Mutating a minibinder against a Mycoplasma leachii PARCEL domain protein

The target was a PARCEL domain protein from Mycoplasma leachii.

Target sequence: MAGLFAGAENFNQSLNSWNVSKVAQMSYMFHEAKKFNQHLDKWNVSSVIDMESMFLGAESFNGKIDNWNVQNVNRLGEMFLSAVKFSQNLSKWKIKENVFKNSSNIFDKTYGYKKEVSEAWERNK

Starting binder sequence: MSVEERAFYKLLKAIEEKAKEASPRDREAYEEVARRVRESLEKGDANEAFLVSMNLMSDSFRKGLKEVAEEVRRLLREAILEVDAAQ

Backbone model:
């Protein structure tokens, strides 16, 4: 599925004021949004069930999302694949074991990634 | 009327025009988007208009209504950029 800003290579506007609390689907939302780098820490994502490839190829993204409640997410595959600058500490995210186990390449080619995050997810299930 | 409401009334008008041009299948989808967005705007709830538009865009992609989905996406991007430019 093409997300709202998928392929929007020059988009870099703040979206933090929008109320997303009833959104269920965020897959591919910033796929290849190459210049996007805004905080999303005001977003309430507790209703989201699909974040697959949400930041795939979002090469500039390093916005604050560590406070997101992702307990209802069922798809995380490739969420940060090639998000080369992403380095936020997501260790406090609670990811269902079956979702984490079945989600491929979440942080591949994300050079700021630290394996402590995935290790914490295994402990926090 | 807020900047947000004006932006989404523009989106609503564009959707209604697309419905007139569309095949019967696509017309039905455009009319559902228009109905839900209008309901939100008549309550003064531009954020609900945004949420409804996003959900219906996603639903249109899921149903294989690619042209409808891409047009709603284009109009949503325009509305969001218009609101941001006014602030």
């Amino acid at each position: 599925m093409a997300g709202l800003f998928a392929g929007a290579e020059n988009f870099n506007q703040s979206l933090n004021s929008w109320n997303v609390s009833k959104v269920a689907q965020m897959s591919y939302m910033f796929h290849e949004a190459k210049k996007f780098n805004q905080h999303l820490d005001k977003w309430n994502v507790s209703s989201v069930i699909d974040m697959e490839s949400m930041f795939l190829g979002a090469e500039s993204f390093n916005g604050k999302i560590d406070n997101w409640n992702v307990q209802n997410v069922n798809r995380l595959g490739e969420m940060f694949l090639s998000a080369v600058k992403f380095s936020q500490n997501l260790s406090k995210w609670k990811i269902k074991e079956n979702v984490f186990k079945n989600s491929s390449n979440i942080f591949d080619k994300t050079y700021g990634y630290k394996k402590e995050v995935s290790e914490a997810w295994e402990r926090n299930k | 009327m807020s900047v947000e409401e004006r932006a989404f009334y523009k989106l609503l008008k564009a959707i209604e025009e697309k419905a007139k041009e569309a095949s019967p299948r696509d017309r039905e989808a455009y009319e559902e988007v228009a109905r839900r967005v209008r309901e939100s705007l008549e309550k003064g709830d531009a954020n609900e208009a945004f949420l409804v538009s996003m959900n219906l865009m996603s639903d249109s992609f899921r149903k294989g209504l690619k042209e409808v989905a891409e047009e709603v996406r284009r109009l949503l991007r325009e509305a969001i950029l218009e609101v941001d430019a006014a602030q």

All structures here were predicted, and every binding outcome was computed from them rather than measured.

1. N55G, in binder helix 3, seemed in the prediction to hurt binding severely. N55 had made no consistent contact with the target, yet with glycine the binder could not be placed reliably. The starting contacts did not explain this, though glycine's flexibility may have destabilized the helix. The starting design remained the incumbent, the best so far.

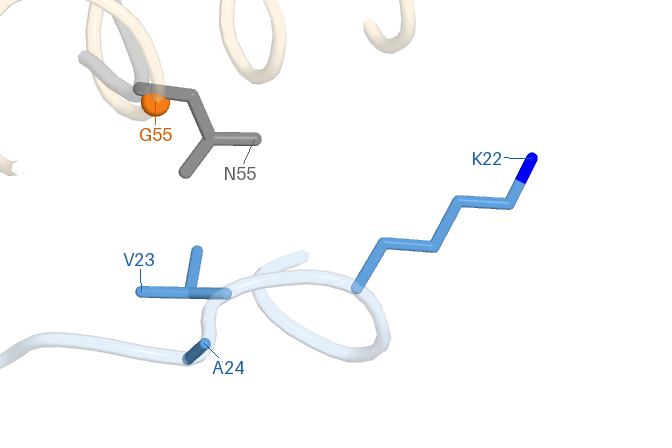
N55G overlaid on the earlier design's pose, with the old side chain in gray, the new residue in orange and target K22, V23 and A24 in blue. These views use one predicted model apiece and draw its polar contacts as dashes; the discussion ignores those that don't recur across predictions.

2. S58A, also in helix 3, made predicted binding little different. The serine had grazed target M1, and the alanine grazed target A2 instead, suggesting that the hydroxyl contributed little in this design. The mutation was not kept.

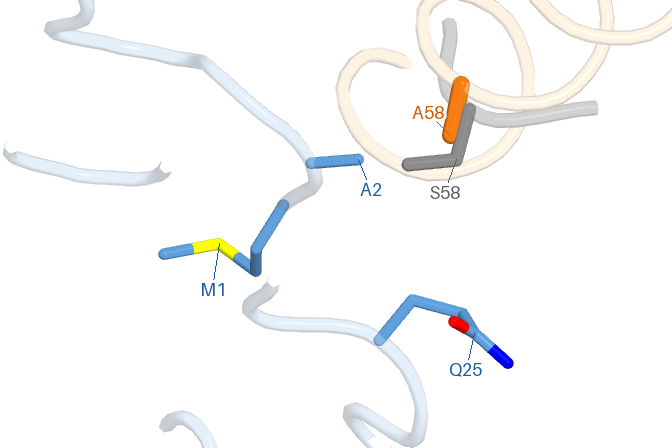
S58A beside target M1, A2 and Q25.

3. L51A, in helix 3, was estimated to boost binding. Leucine had rested against target V20 and K22, whereas alanine reached only K22. Binder M54 gained contact with target M29, while binder N47 lost its hydrogen bond to the backbone of target N19. The smaller side chain may have let the helix settle more favorably on the target. This variant became the incumbent.

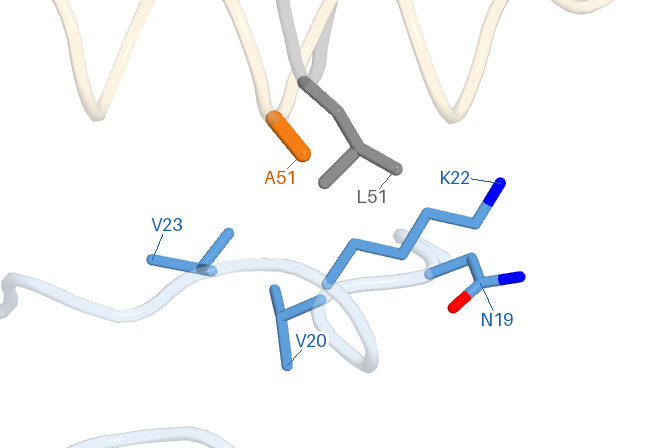
L51A with target N19, V20, K22 and V23.

4. With R77M, in helix 4, predicted binding was greatly diminished. Arginine had hydrogen-bonded to the backbone of target L4 and A6 and packed against L4 and F5. Methionine, whose side chain cannot donate hydrogen bonds, kept only the F5 contact. Binder R73 picked up bonds to the same two backbone positions, apparently without making up the loss. The incumbent stood.

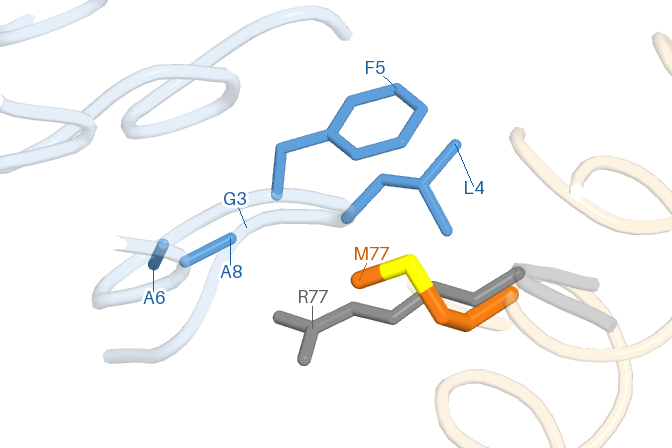
R77M with target G3, L4, F5, A6 and A8.

5. F61Y, in helix 3, was computed to be roughly neutral for binding. Both rings lay against target M1 and A2, so the added hydroxyl seemed to be tolerated without offering anything useful. The incumbent kept F61.

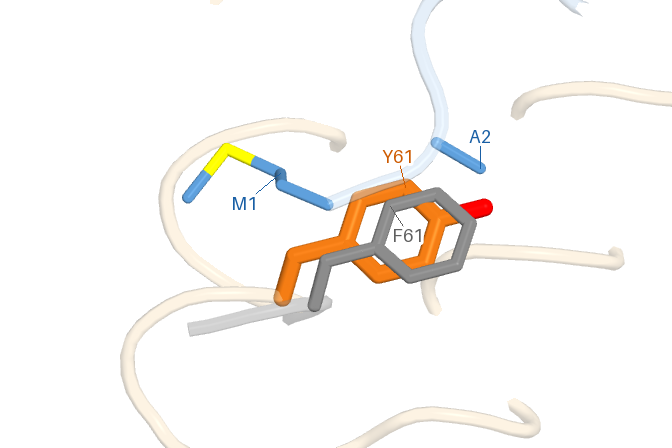
F61Y next to target M1 and A2.

6. R62N, in helix 3, appeared to hurt modelled binding. Arginine had only brushed target Q25, and asparagine made no lasting contact. Elsewhere, binder M54, M57 and F61 lost their respective contacts with target M29, L4 and A2, while binder E4 met target W18 and binder F50 met target V20. This pattern suggested an unfavorable shift in how the binder sat, and R62 stayed.

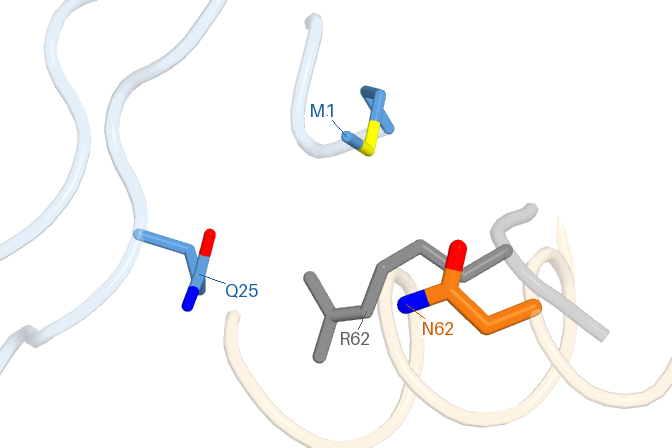
R62N with target M1 and Q25.

7. L76A, in helix 4, made predicted binding much weaker. Leucine had nestled against target L4, which alanine scarcely reached. Shortening the side chain probably left a gap in the hydrophobic cluster that binder M54, M57 and L76 formed around that target leucine. The incumbent was unchanged.

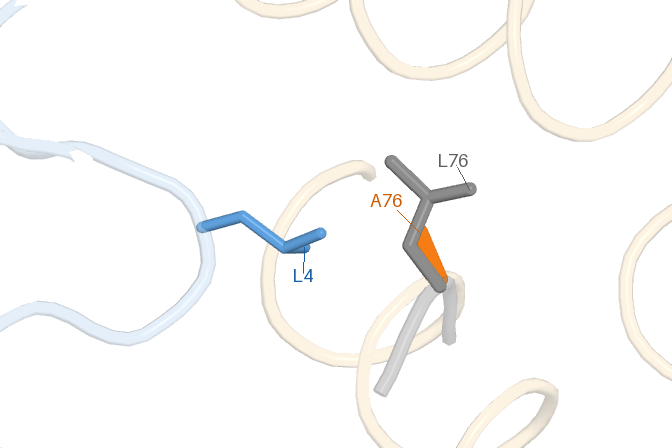
L76A beside target L4.

8. R62A was estimated to diminish binding sharply. The light touch on target Q25 disappeared, and binder M54, M57 and F61 lost the same contacts as with asparagine. New packing of binder E4, F50 and R73 against target W18, V20 and G3, respectively, did not compensate. Two short, neutral replacements had now caused similar rearrangements, hinting that length or positive charge mattered here. R62 was retained.

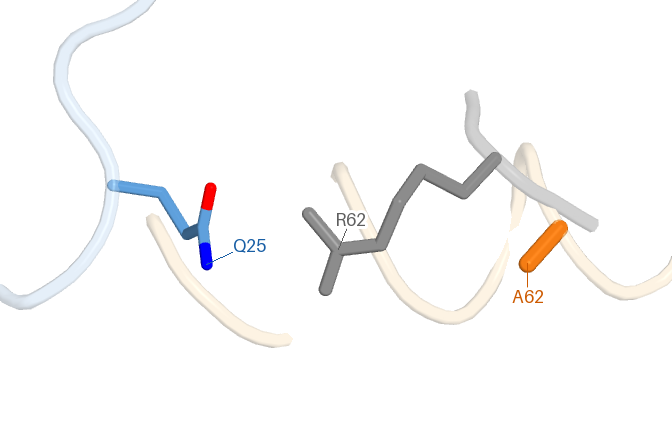
R62A with target Q25.

9. In the F61S variant, computed binding was greatly reduced. Phenylalanine had covered target M1 and A2, but serine only skimmed M1, although binder R73 gained contact with target A2. Since tyrosine had been tolerated, this position seemed to need a large, perhaps aromatic, surface against the start of the target chain. The mutation was dropped.

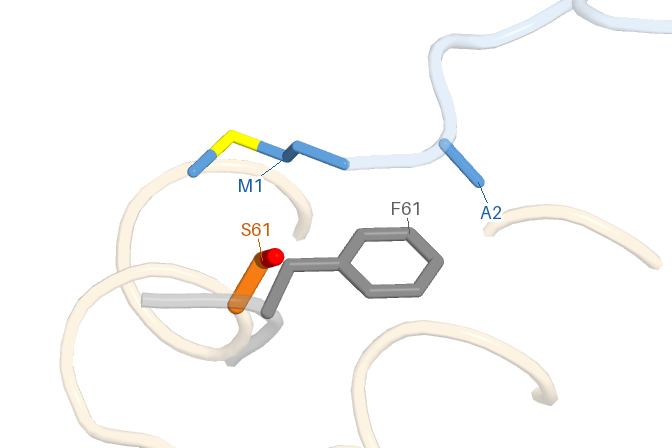
F61S beside target M1 and A2.

10. E4K, in helix 1, was a predicted gain for binding. Glutamate had found no regular partner on the target. Lysine hydrogen-bonded to the backbone of target S17 and lay against target W18. Its amino group can donate to a carbonyl, as a carboxylate cannot, and its hydrocarbon stem suits a tryptophan ring, which plausibly explained the gain. The new incumbent carried both E4K and L51A.

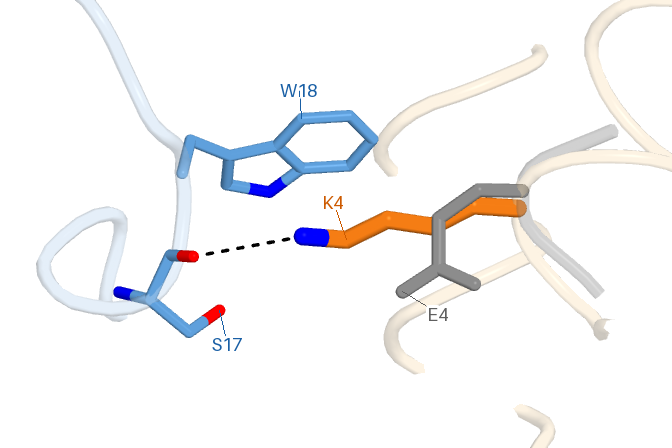
E4K with target S17 and W18.

11. A51F seemed, by the prediction, to hurt binding. Phenylalanine contacted target K22 as alanine had, but the salt bridge from binder E48 to that lysine was lost. The ring may have crowded the charged pair. With alanine now favored over both leucine and phenylalanine, the site appeared to suit a small residue, and A51 stayed.

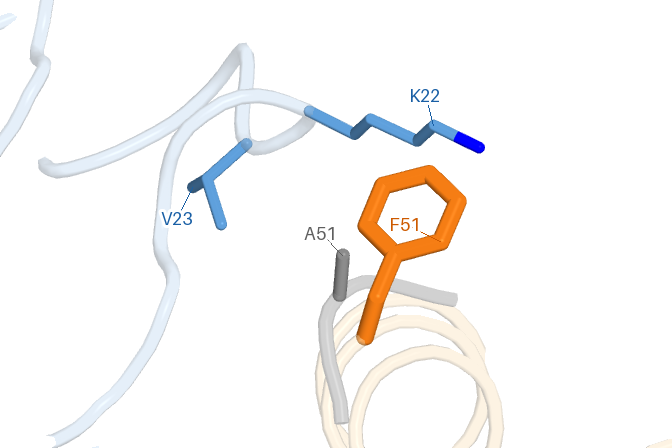
A51F next to target K22 and V23.

12. R62K made no appreciable difference to predicted binding. Where arginine had just grazed target Q25, lysine hydrogen-bonded to it and formed a salt bridge with target D50. These added contacts brought no clear benefit, but the result fitted the idea that a long, positive side chain supplied something asparagine and alanine could not. The incumbent kept R62.

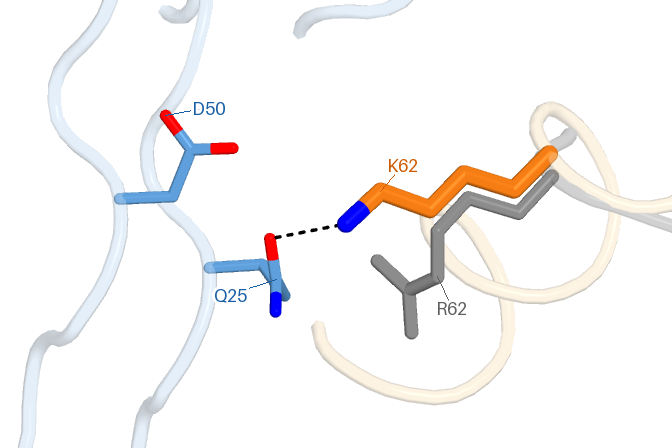
R62K with target Q25 and D50.

13. M57W, in helix 3, was estimated to weaken binding substantially. Methionine had contacted target L4, while tryptophan spread over target A2, G3 and L4, and binder F61 lost its hold on A2. The rigid, bulky ring may have disturbed packing that flexible methionine allowed, so touching more residues did not mean a better fit. M57 was retained.

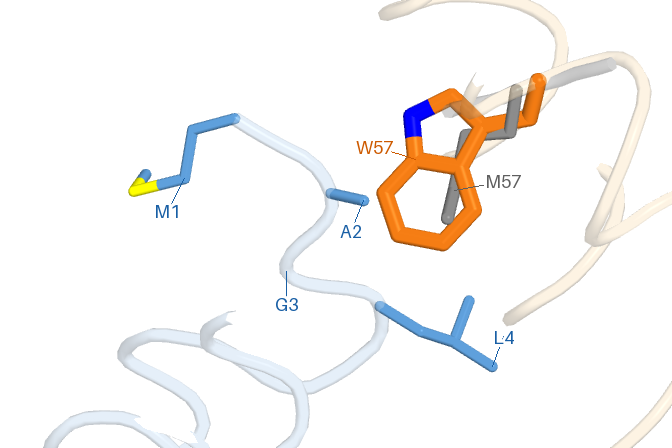
M57W beside target M1, A2, G3 and L4.

14. With R77N, modelled binding fell steeply. Asparagine preserved the hydrogen bond to the backbone of target L4, but lost the bond to target A6 and the packing against target L4 and F5. Binder R73 bonded to the A6 backbone instead. A polar group alone seemed insufficient without arginine's reach or charge, and the incumbent stood.

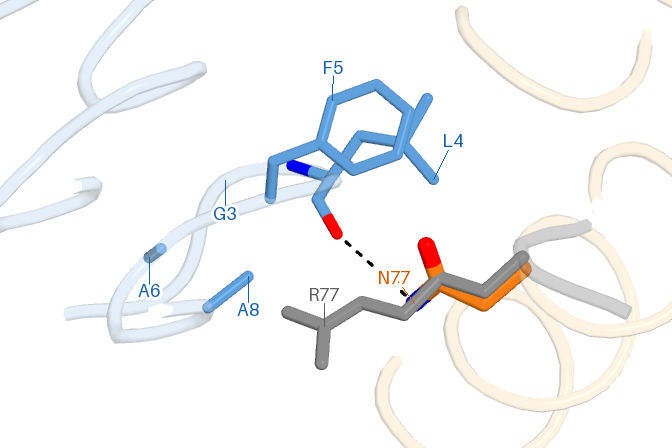
R77N with target G3, L4, F5, A6 and A8.

15. F8Y, in helix 1, was a large predicted loss for binding. Both rings sat against target W18, so the contacts did not account for the result. One possibility was that the hydroxyl entered a tight, nonpolar space with no hydrogen-bond partner. F8 stayed.

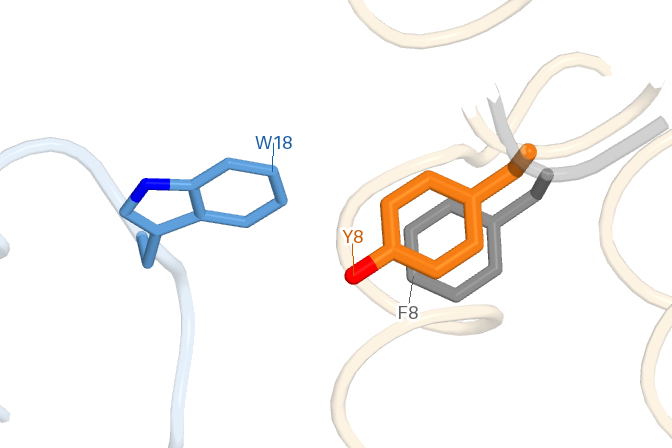
F8Y next to target W18.

16. R77M, this time in the incumbent carrying E4K, appeared to hurt predicted binding. Methionine again held on to target F5 but gave up the packing against target L4 and the backbone bonds to L4 and A6, while binder R73 gained a bond to the A6 backbone. The penalty was milder than before, but its recurrence supported a role for arginine's hydrogen bonds. The mutation was not kept.

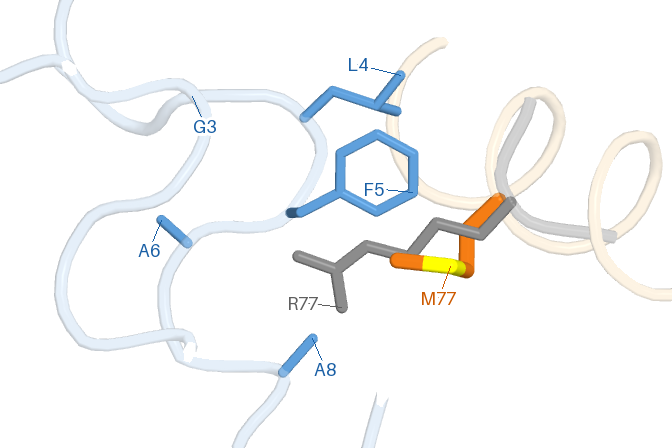
R77M in the E4K-bearing binder, with target G3, L4, F5, A6 and A8.

The best design overall was variant 10, combining E4K and L51A. It was predicted to bind far better than the starting design, and its interface was modelled with confidence.

Final binder sequence: MSVKERAFYKLLKAIEEKAKEASPRDREAYEEVARRVRESLEKGDANEAFAVSMNLMSDSFRKGLKEVAEEVRRLLREAILEVDAAQ

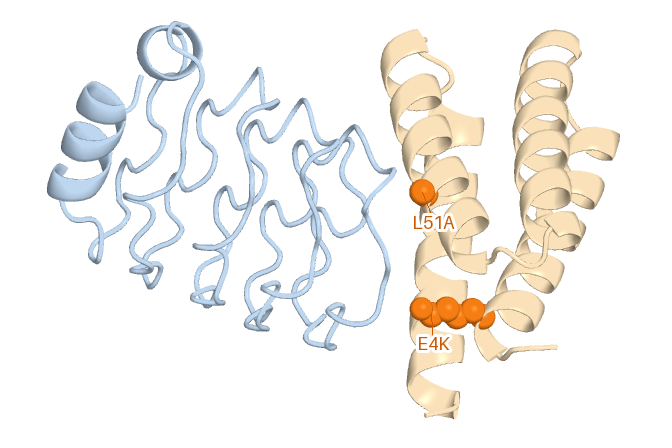
The whole final complex, with the target in pale blue, the binder in pale orange and the side chains from E4K and L51A as orange spheres.

The predictions favored a binder that packed against the hydrophobic side chains of the target's loops while hydrogen-bonding to their backbone. Around target L4, this meant binder M54, a flexible M57 and a full-sized L76, with phenylalanine or tyrosine at position 61 against target A2. Binder R73 and R77 bonded to the nearby backbone, and neither methionine nor asparagine could stand in for R77. Target W18 was met by binder F8, F50, I80 and V83, joined by a lysine at position 4 that also reached the backbone of target S17.

Near target K22, the predictions favored a small residue at binder position 51 and an intact salt bridge from E48. Binder N55 bonded to the backbone of target K22 and A24 in the final complex, and position 62 did best with arginine or lysine. The changes to avoid, by these predictions, were glycine at 55, added bulk at 51 or 57, tyrosine at 8, and short side chains at 61, 62 or 76.